Engineer: Which surface does this nanobody cover on its target, a DUF3846 domain-containing protein from Lachnospiraceae?

Target: MKQEKIQAYLLRVNKLSGVVYKGYLAEVDNILEAEQRYVNYDEPHGLIAVVSITDKIDVICNDEGKLKNFPMNRFFVDDDGGVWDLLVGNAMCVRHNKDGEFTSILPEDIPVIEKHLVPIYPQGLIDYDESEERL

Starting nanobody: QVQLVETGGGLVQPGGSLRLSCTASGFDEDYNVVTWYRQAPGKQRELVAVIIVATDETNYTDSVRGRFTISRDNTKNMVYLQMNSLKPEDTAVYYCNVNGESSWGQGTQVTVSS

Structure prediction before any mutation:
């Protein structure tokens, strides 16, 4: 079966500095490779969690990030503004189809993602230098 | 309008301890998240600690992990930040925040002199 590239919305936090970046779209060639290189910070055998924020949008993150003390990134927020969990470490936001396959984030999804995944800093997120992107 | 009051700051020697307190008045709904931020002169506010009220889950920025403890007292509607092994780089005004609101209190000054 042919692997297709997808657009993911990336929520990056630097593991060493704890710097939290603005979200950005990036092309992902291989989801499994991106999970290890990006979500798990190149740590071998990292476990992945998939957390739904809407009926269409999933967040791919490290399943053990809190145990591994990954830096805080975003608050998970419900439709009423209630915080229900904390996202730590890097995350990839993707859509899924009816067969459970991951598909591309669309431009109209970005405001929805930003509503449900609120930065831990009230202001002052910085842009990520995409020259270091290796997904 | 929610009124946040931070107390417990002061001047302390390196290696010392302080306990900060946060109270909120005028707030009619349960808090679901309480955070401590700090701001040193000329720098942006940074997150220090968080407690998610529903689960009592806590987390910390790496620079304070193992030294600071966030906790709450349900009977008094208070949130605390216990700060141990203080370093000069912890010098800042400390602010609490509830539910990510844009309303801030006056903060409480912590000064760690070398």
């Amino acid at each position: 079966m042919k692997q297709e590239k997808i657009q993911a919305y990336l929520l990056r936090v630097n593991k060493l500095s704890g710097v939290v970046y603005k979200g950005y779209l990036a092309e992902v060639d291989n989801i499994l490779e991106a999970e290890q290189r990006y979500v798990n910070y190149d740590e071998p055998h990292g476990l992945i969690a998939v957390v739904s924020i809407t009926d269409k949008i999933d967040v791919i993150c490290n399943d053990e990030g809190k145990l591994k003390n990954f830096p805080m990134n975003r608050f998970f927020v419900d439709d009423d503004g209630g915080v229900w969990d904390l996202l730590v470490g890097n995350a990839m936001c993707v859509r899924h189809n009816k067969d459970g396959e991951f598909t591309s984030i669309l431009p109209e999804d970005i405001p929805v993602i930003e509503k449900h995944l609120v930065p831990i800093y009230p202001q002052g997120l910085i842009d990520y230098d995409e020259s270091e992107e290796r997904l | 309008q929610v009124q946040l009051v931070e107390t417990g700051g002061g001047l302390v020697q390196p290696g010392g301890s302080l306990r900060l307190s946060c109270t909120a008045s005028g707030f009619d709904e349960d808090y679901n998240v309480v955070t401590w931020y700090r701001q040193a002169p000329g720098k942006q506010r940074e997150l220090v600690a968080v407690i998610i009220v529903a689960t009592d889950e806590t987390n910390y920025t790496d620079s304070v992990r193992g030294r600071f403890t966030i906790s709450r007292d349900n009977t008094k509607n208070m949130v605390y930040l216990q700060m141990n092994s203080l370093k000069p780089e912890d010098t800042a005004v400390y602010y609490c925040n509830v539910n990510g609101e844009s309303s801030w209190g006056q903060g409480t000054q912590v000064t760690v002199s070398s």

Analyst: It covers strands and loops bearing the target's Met72, Phe75, Val83, Leu86, Ile120 and Pro122, a nonpolar surface accompanied by the charges of Asp85 and helical Lys66. Numbering runs sequentially along each chain, with no antibody scheme. Every structure and every change in binding here is computed, not measured.

Engineer: The binder's Asn59, in CDR2, rests against the target's Met72 and Leu86. Does N59F compromise binding relative to the start?

Analyst: Yes, predicted binding falls sharply, and no reliable pose emerges. Phenylalanine suits nonpolar neighbours in principle, but its ring may not fit here. The start remains the running best.

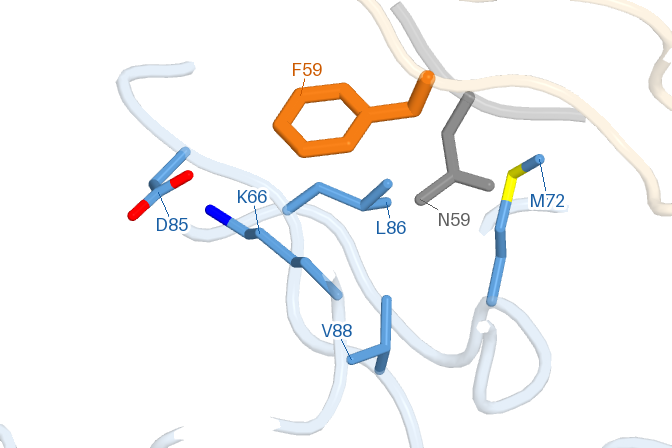
N59F, with the old side chain gray, the new one orange, and target Lys66, Met72, Asp85, Leu86 and Val88 blue. Only one of the repeated predictions is pictured each time, with dashes for its possible hydrogen bonds; the text counts only contacts that most of the models share.

Engineer: In CDR1, Asn32 and Val33 both touch the target's Val83, and Asn32 hydrogen-bonds to its backbone. What is the impact of N32D with V33Q?

Analyst: Computed binding strength decreases greatly, leaving the placement uncertain. Adding charge and polarity beside a valine may be costly, though neither swap is isolated.

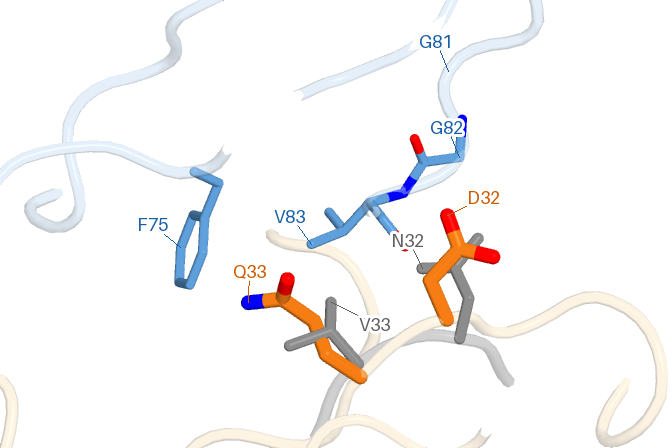
N32D and V33Q, overlaid on the earlier pose, near target Phe75 and Val83.

Engineer: The binder's Ile52 lies against the target's Asp85. Should I expect I52A to boost binding?

Analyst: No, expect a steep decline, with no dependable pose. Alanine probably leaves a gap where isoleucine fills the interface.

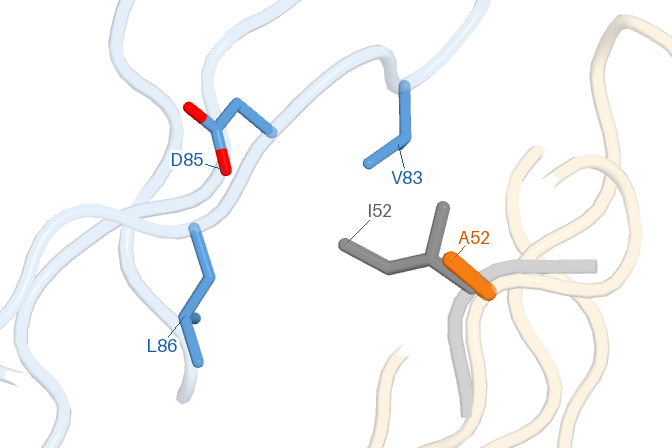
I52A, overlaid on the earlier pose, near target Val83, Asp85 and Leu86.

Engineer: Does N32Q with I52T compromise binding? Those are the contacts with the target's Val83 and Asp85 again.

Analyst: Yes, severely in the prediction, and the complex is unresolved. Glutamine may overreach the backbone hydrogen bond, or threonine may offer too little nonpolar surface.

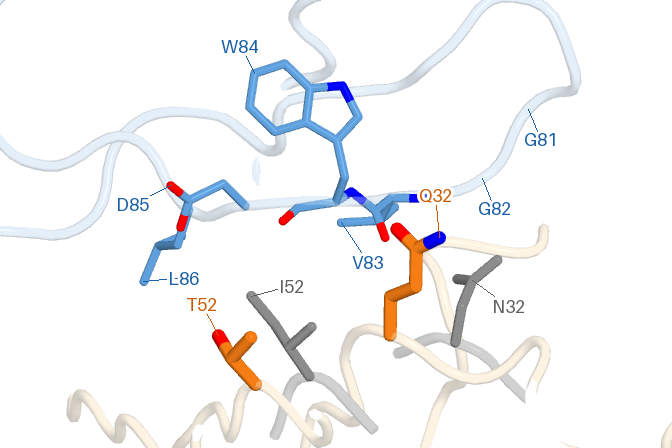
N32Q and I52T near target Gly82, Val83, Trp84, Asp85 and Leu86.

Engineer: What is the impact of N32F with N59G, replacing the asparagines that meet the target's Val83 and its Met72 and Leu86?

Analyst: Modelled binding drops heavily, with no trustworthy contacts to inspect. Phenylalanine's side chain cannot hydrogen-bond like an amide, and glycine has no side chain to pack, so either could be responsible.

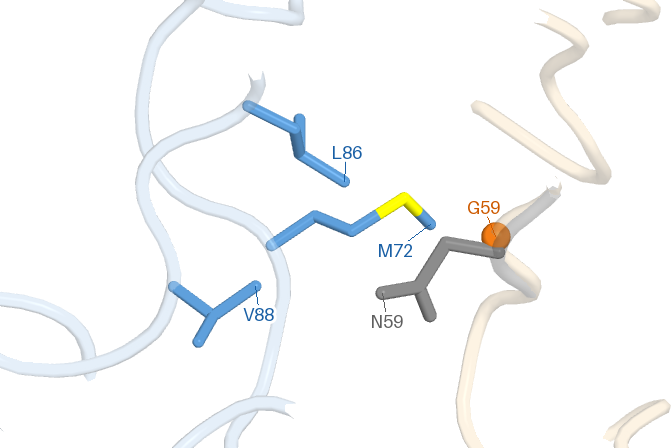
N59G, overlaid on the earlier pose, near target Met72, Leu86 and Val88.

Engineer: The binder's Thr35 only grazes the target's Phe75. Should I expect a boost from T35W, together with N59D beside the target's Met72 and Leu86?

Analyst: No, expect a large loss and an unsettled pose. Tryptophan may crowd the interface, while aspartate would bring a charge against nonpolar side chains.

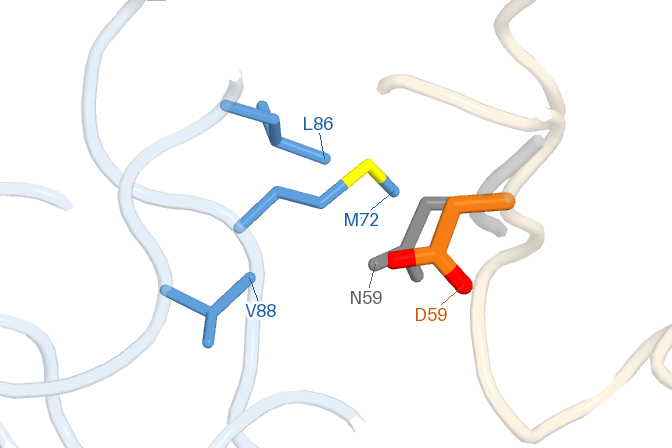
N59D near target Met72, Leu86 and Val88.

Engineer: This round combines N32V, I52Y, E57D and N59F. Besides the familiar contacts, it alters the binder's Glu57, which forms a salt bridge with the target's Lys66 but sits near its like-charged Asp85. Does that compromise binding?

Analyst: Yes, it is predicted to be far weaker, with no clear docking. N59F is damaging by itself and may be enough to explain this, so I learn little about the others.

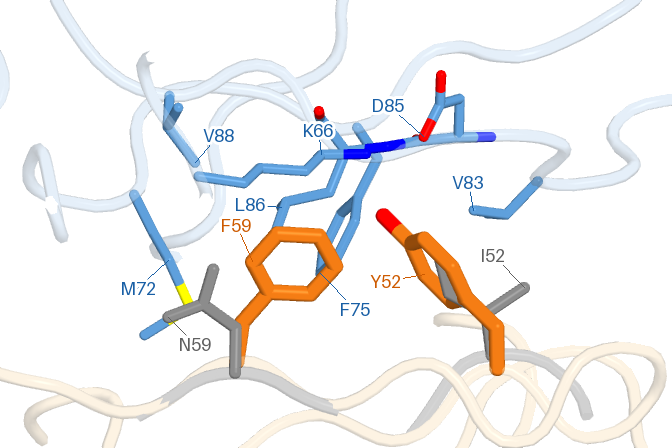
I52Y and N59F, overlaid on the earlier pose, near target Met72, Phe75, Asp85 and Leu86.

Engineer: The binder's Val50 presses against the target's Phe75. What is the impact of V50Q?

Analyst: Predicted strength decreases greatly, and the pose becomes unreliable. A longer, polar side chain probably pairs poorly with that ring, shedding water without gaining hydrogen bonds.

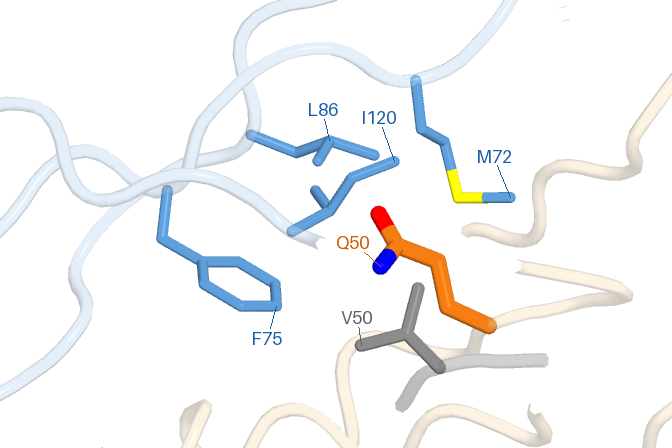
V50Q near target Met72, Phe75, Leu86 and Ile120.

Engineer: Should I expect a boost from Y31P, N32K, E57R and S102D? The binder's Tyr31 and Ser102 have no lasting contacts, while Asn32 and Glu57 hold the target's Val83 and Lys66.

Analyst: No, expect a major decline. The binder's Lys32 now touches the target's Gly82 and hydrogen-bonds to its Asp80 backbone, and Asp102 brushes the target's Pro122. The binder's Arg65 gains a hydrogen bond to the target's Asn69, but its Tyr37 loses contact with that proline. Among these swaps I suspect E57R, which trades a salt bridge for repulsion from the target's Lys66.

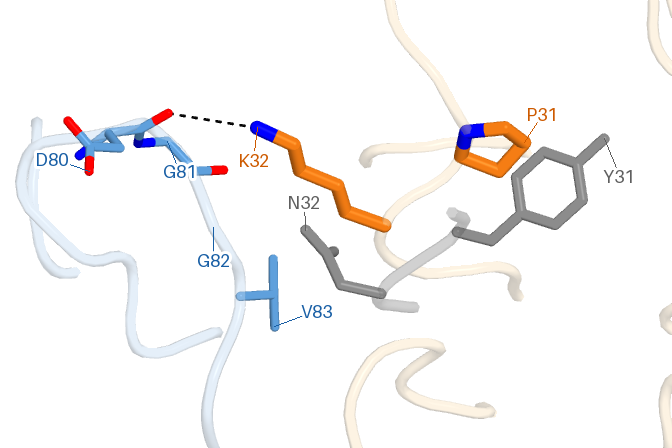
N32K and Y31P with target Asp80, Gly81, Gly82 and Val83.

Engineer: Do V33L, T35D, I52F and N59Y compromise binding? The old residues meet the target's Val83, Phe75 (faintly), Asp85, and Met72 with Leu86, respectively.

Analyst: Yes, the computed loss is large, and no convincing complex forms. Three side chains grow and another gains a charge, so crowding and charge burial are both plausible.

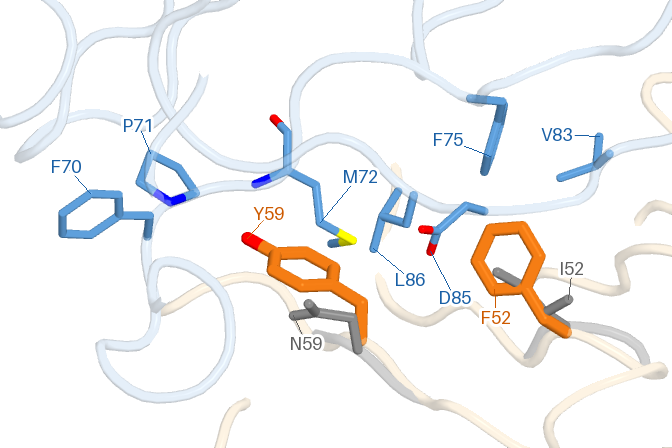
N59Y and I52F, overlaid on the earlier pose, near target Met72, Phe75, Asp85 and Leu86.

Engineer: What is the impact of V50I, I52M, E57I and N59E, across the CDR2 face that covers the target's Phe75, Asp85, Lys66, Met72 and Leu86?

Analyst: Modelled binding is much weaker, and the geometry is uncertain. Removing the salt-bridging glutamate while placing another beside nonpolar residues may be the cause.

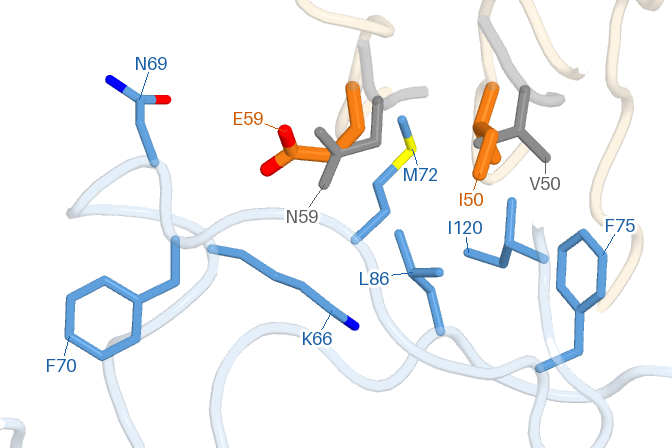
N59E and V50I near target Lys66, Met72, Phe75, Leu86 and Ile120.

Engineer: Should I expect T35V with N59A to boost binding? The threonine skims the target's Phe75, and the asparagine leans on its Met72 and Leu86.

Analyst: No, expect a sharp fall, without a credible pose. Valine is about threonine's size, so I suspect the lost fit of the binder's Asn59, though this pair cannot establish that. The running best is still the start.

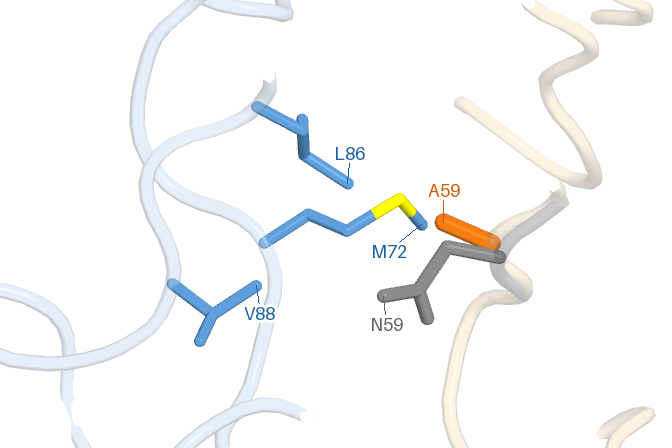
N59A, overlaid on the earlier pose, near target Met72, Leu86 and Val88.

Engineer: Do N32H, A54K, G100S and E101D compromise binding? Of the old residues, only Asn32 has a steady partner, the target's Val83.

Analyst: No, they are a predicted improvement, and all four enter the running best. The binder's His32 lies against the target's Gly82 and Val83, Lys54 reaches the target's Trp84, and Ser100 grazes the target's Phe75. The binder's Asp101 makes no lasting contact. Broader coverage may explain the gain, perhaps through lysine's long carbon chain against tryptophan, but no single swap can take the credit.

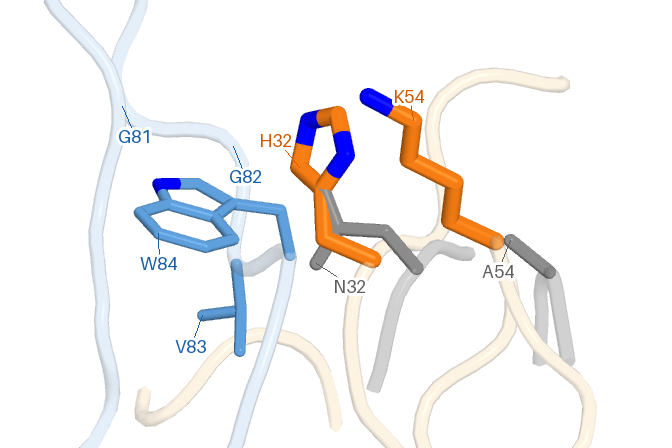
N32H and A54K near target Gly81, Gly82, Val83 and Trp84.

Engineer: On that design, Asp28 has no steady partner and Thr55 just brushes the target's Trp84. What is the impact of D28T with T55R?

Analyst: Predicted binding strength increases, and both are kept. The binder's Thr28 stays unengaged, while Arg55 lies against the target's Asp85 and forms a salt bridge with it. The pose shifts: the binder's Tyr37 and Leu47 leave the target's Tyr121, and its Ile52 leaves the target's Val83. The new charge pair plausibly outweighs those losses and arginine's closeness to the target's Lys66.

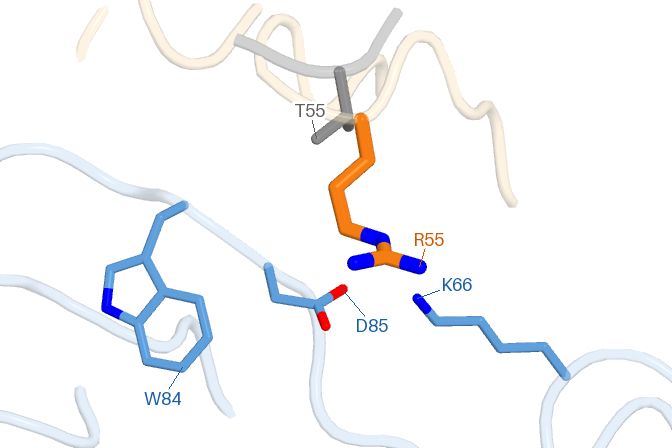
T55R near target Lys66, Trp84 and Asp85.

Engineer: So the binder's Arg55 sits near both the target's Asp85 and its Lys66. Should I expect R55M to boost binding?

Analyst: No, expect a large decline. Methionine only skims the target's Trp84 and Asp85, although the binder's Ile52 regains the target's Val83. This lone swap suggests that arginine's salt bridge and packing are worth more than relief from the repulsion. Arginine stays.

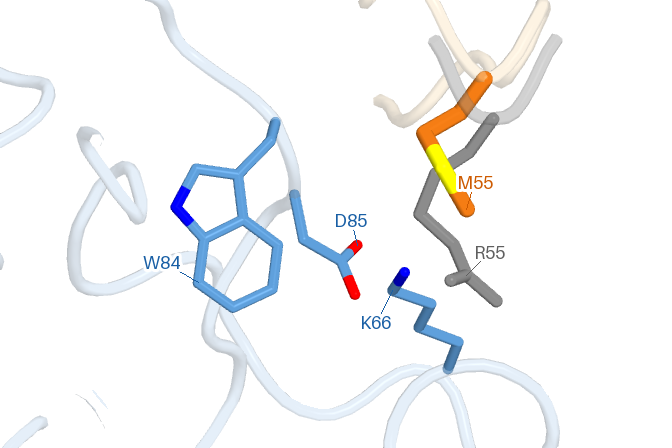
R55M near target Lys66, Trp84 and Asp85.

Engineer: Ser100, in CDR3, makes glancing contact with the target's Phe75. Does S100L compromise binding relative to the running best?

Analyst: No, computed binding improves, and the swap carries forward. Leucine settles against the target's Phe75 and Val83, probably burying nonpolar surface that serine is too small and polar to cover.

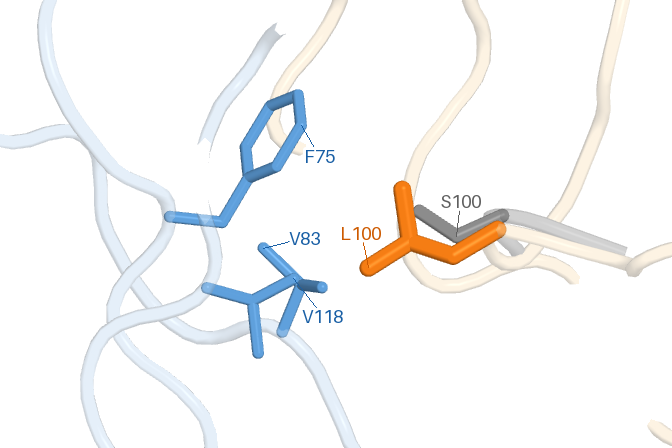
S100L near target Phe75, Val83 and Val118.

Engineer: The binder's Val33 now also touches the target's Phe75 and Val83. What is the impact of V33D?

Analyst: Predicted strength decreases greatly, with no reliable placement, so valine stays. A carboxylate likely pays heavily for leaving water to face that patch, consistent with the earlier loss involving polar V33Q.

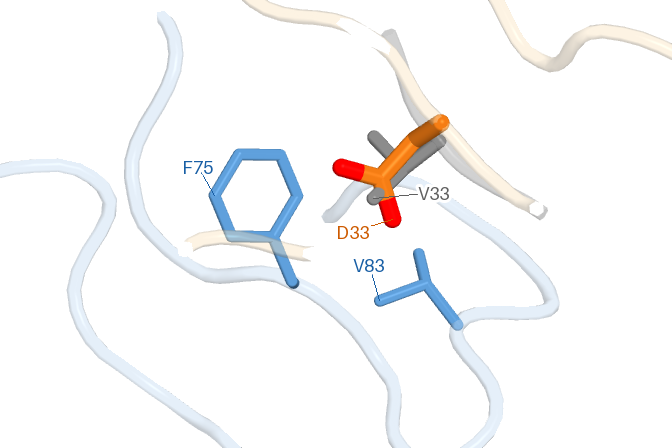
V33D, overlaid on the earlier pose, near target Phe75 and Val83.

Engineer: Which design is best overall?

Analyst: The one carrying D28T, N32H, A54K, T55R, G100L and E101D. It is predicted to bind far better than the start, with a confidently modelled interface.

Its sequence: QVQLVETGGGLVQPGGSLRLSCTASGFTEDYHVVTWYRQAPGKQRELVAVIIVKRDETNYTDSVRGRFTISRDNTKNMVYLQMNSLKPEDTAVYYCNVNLDSSWGQGTQVTVSS

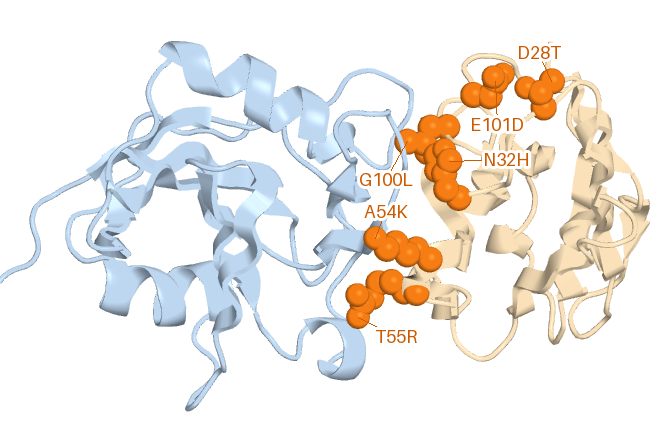
The whole final complex, with the target pale blue, the binder pale orange, and side chains that differ from the start as orange spheres.

Engineer: What does this target want from a binder?

Analyst: The predictions favor nonpolar cover for the target's Phe75 and Val83, supplied by the binder's Val33 and Leu100, with Ile52 spanning the target's Phe75, Asp85 and Leu86. Beside that patch they favor paired charges: the binder's Arg55 with the target's Asp85, and the binder's Glu57 with the target's Lys66.

The binder's His32 hydrogen-bonds to the target's Val83 backbone in the final model, and its Lys54 rests on the target's Trp84, though both are supported only as part of a group. The framework also makes contacts, untested by any swap. Its Tyr37 hydrogen-bonds to the target's Ile120 backbone, its Leu47 covers the target's Met72 and Ile120, and its Tyr37, Arg45 and Trp104 gather around the target's Pro122.

The predictions also favor keeping the binder's Asn59 against the target's Met72 and Leu86. Every design replacing it fares much worse, although only phenylalanine is tried alone. On the binder, they argue against aspartate at 33, glutamine at 50, shrinking Ile52 and giving up Arg55, and more tentatively against a positive charge at 57.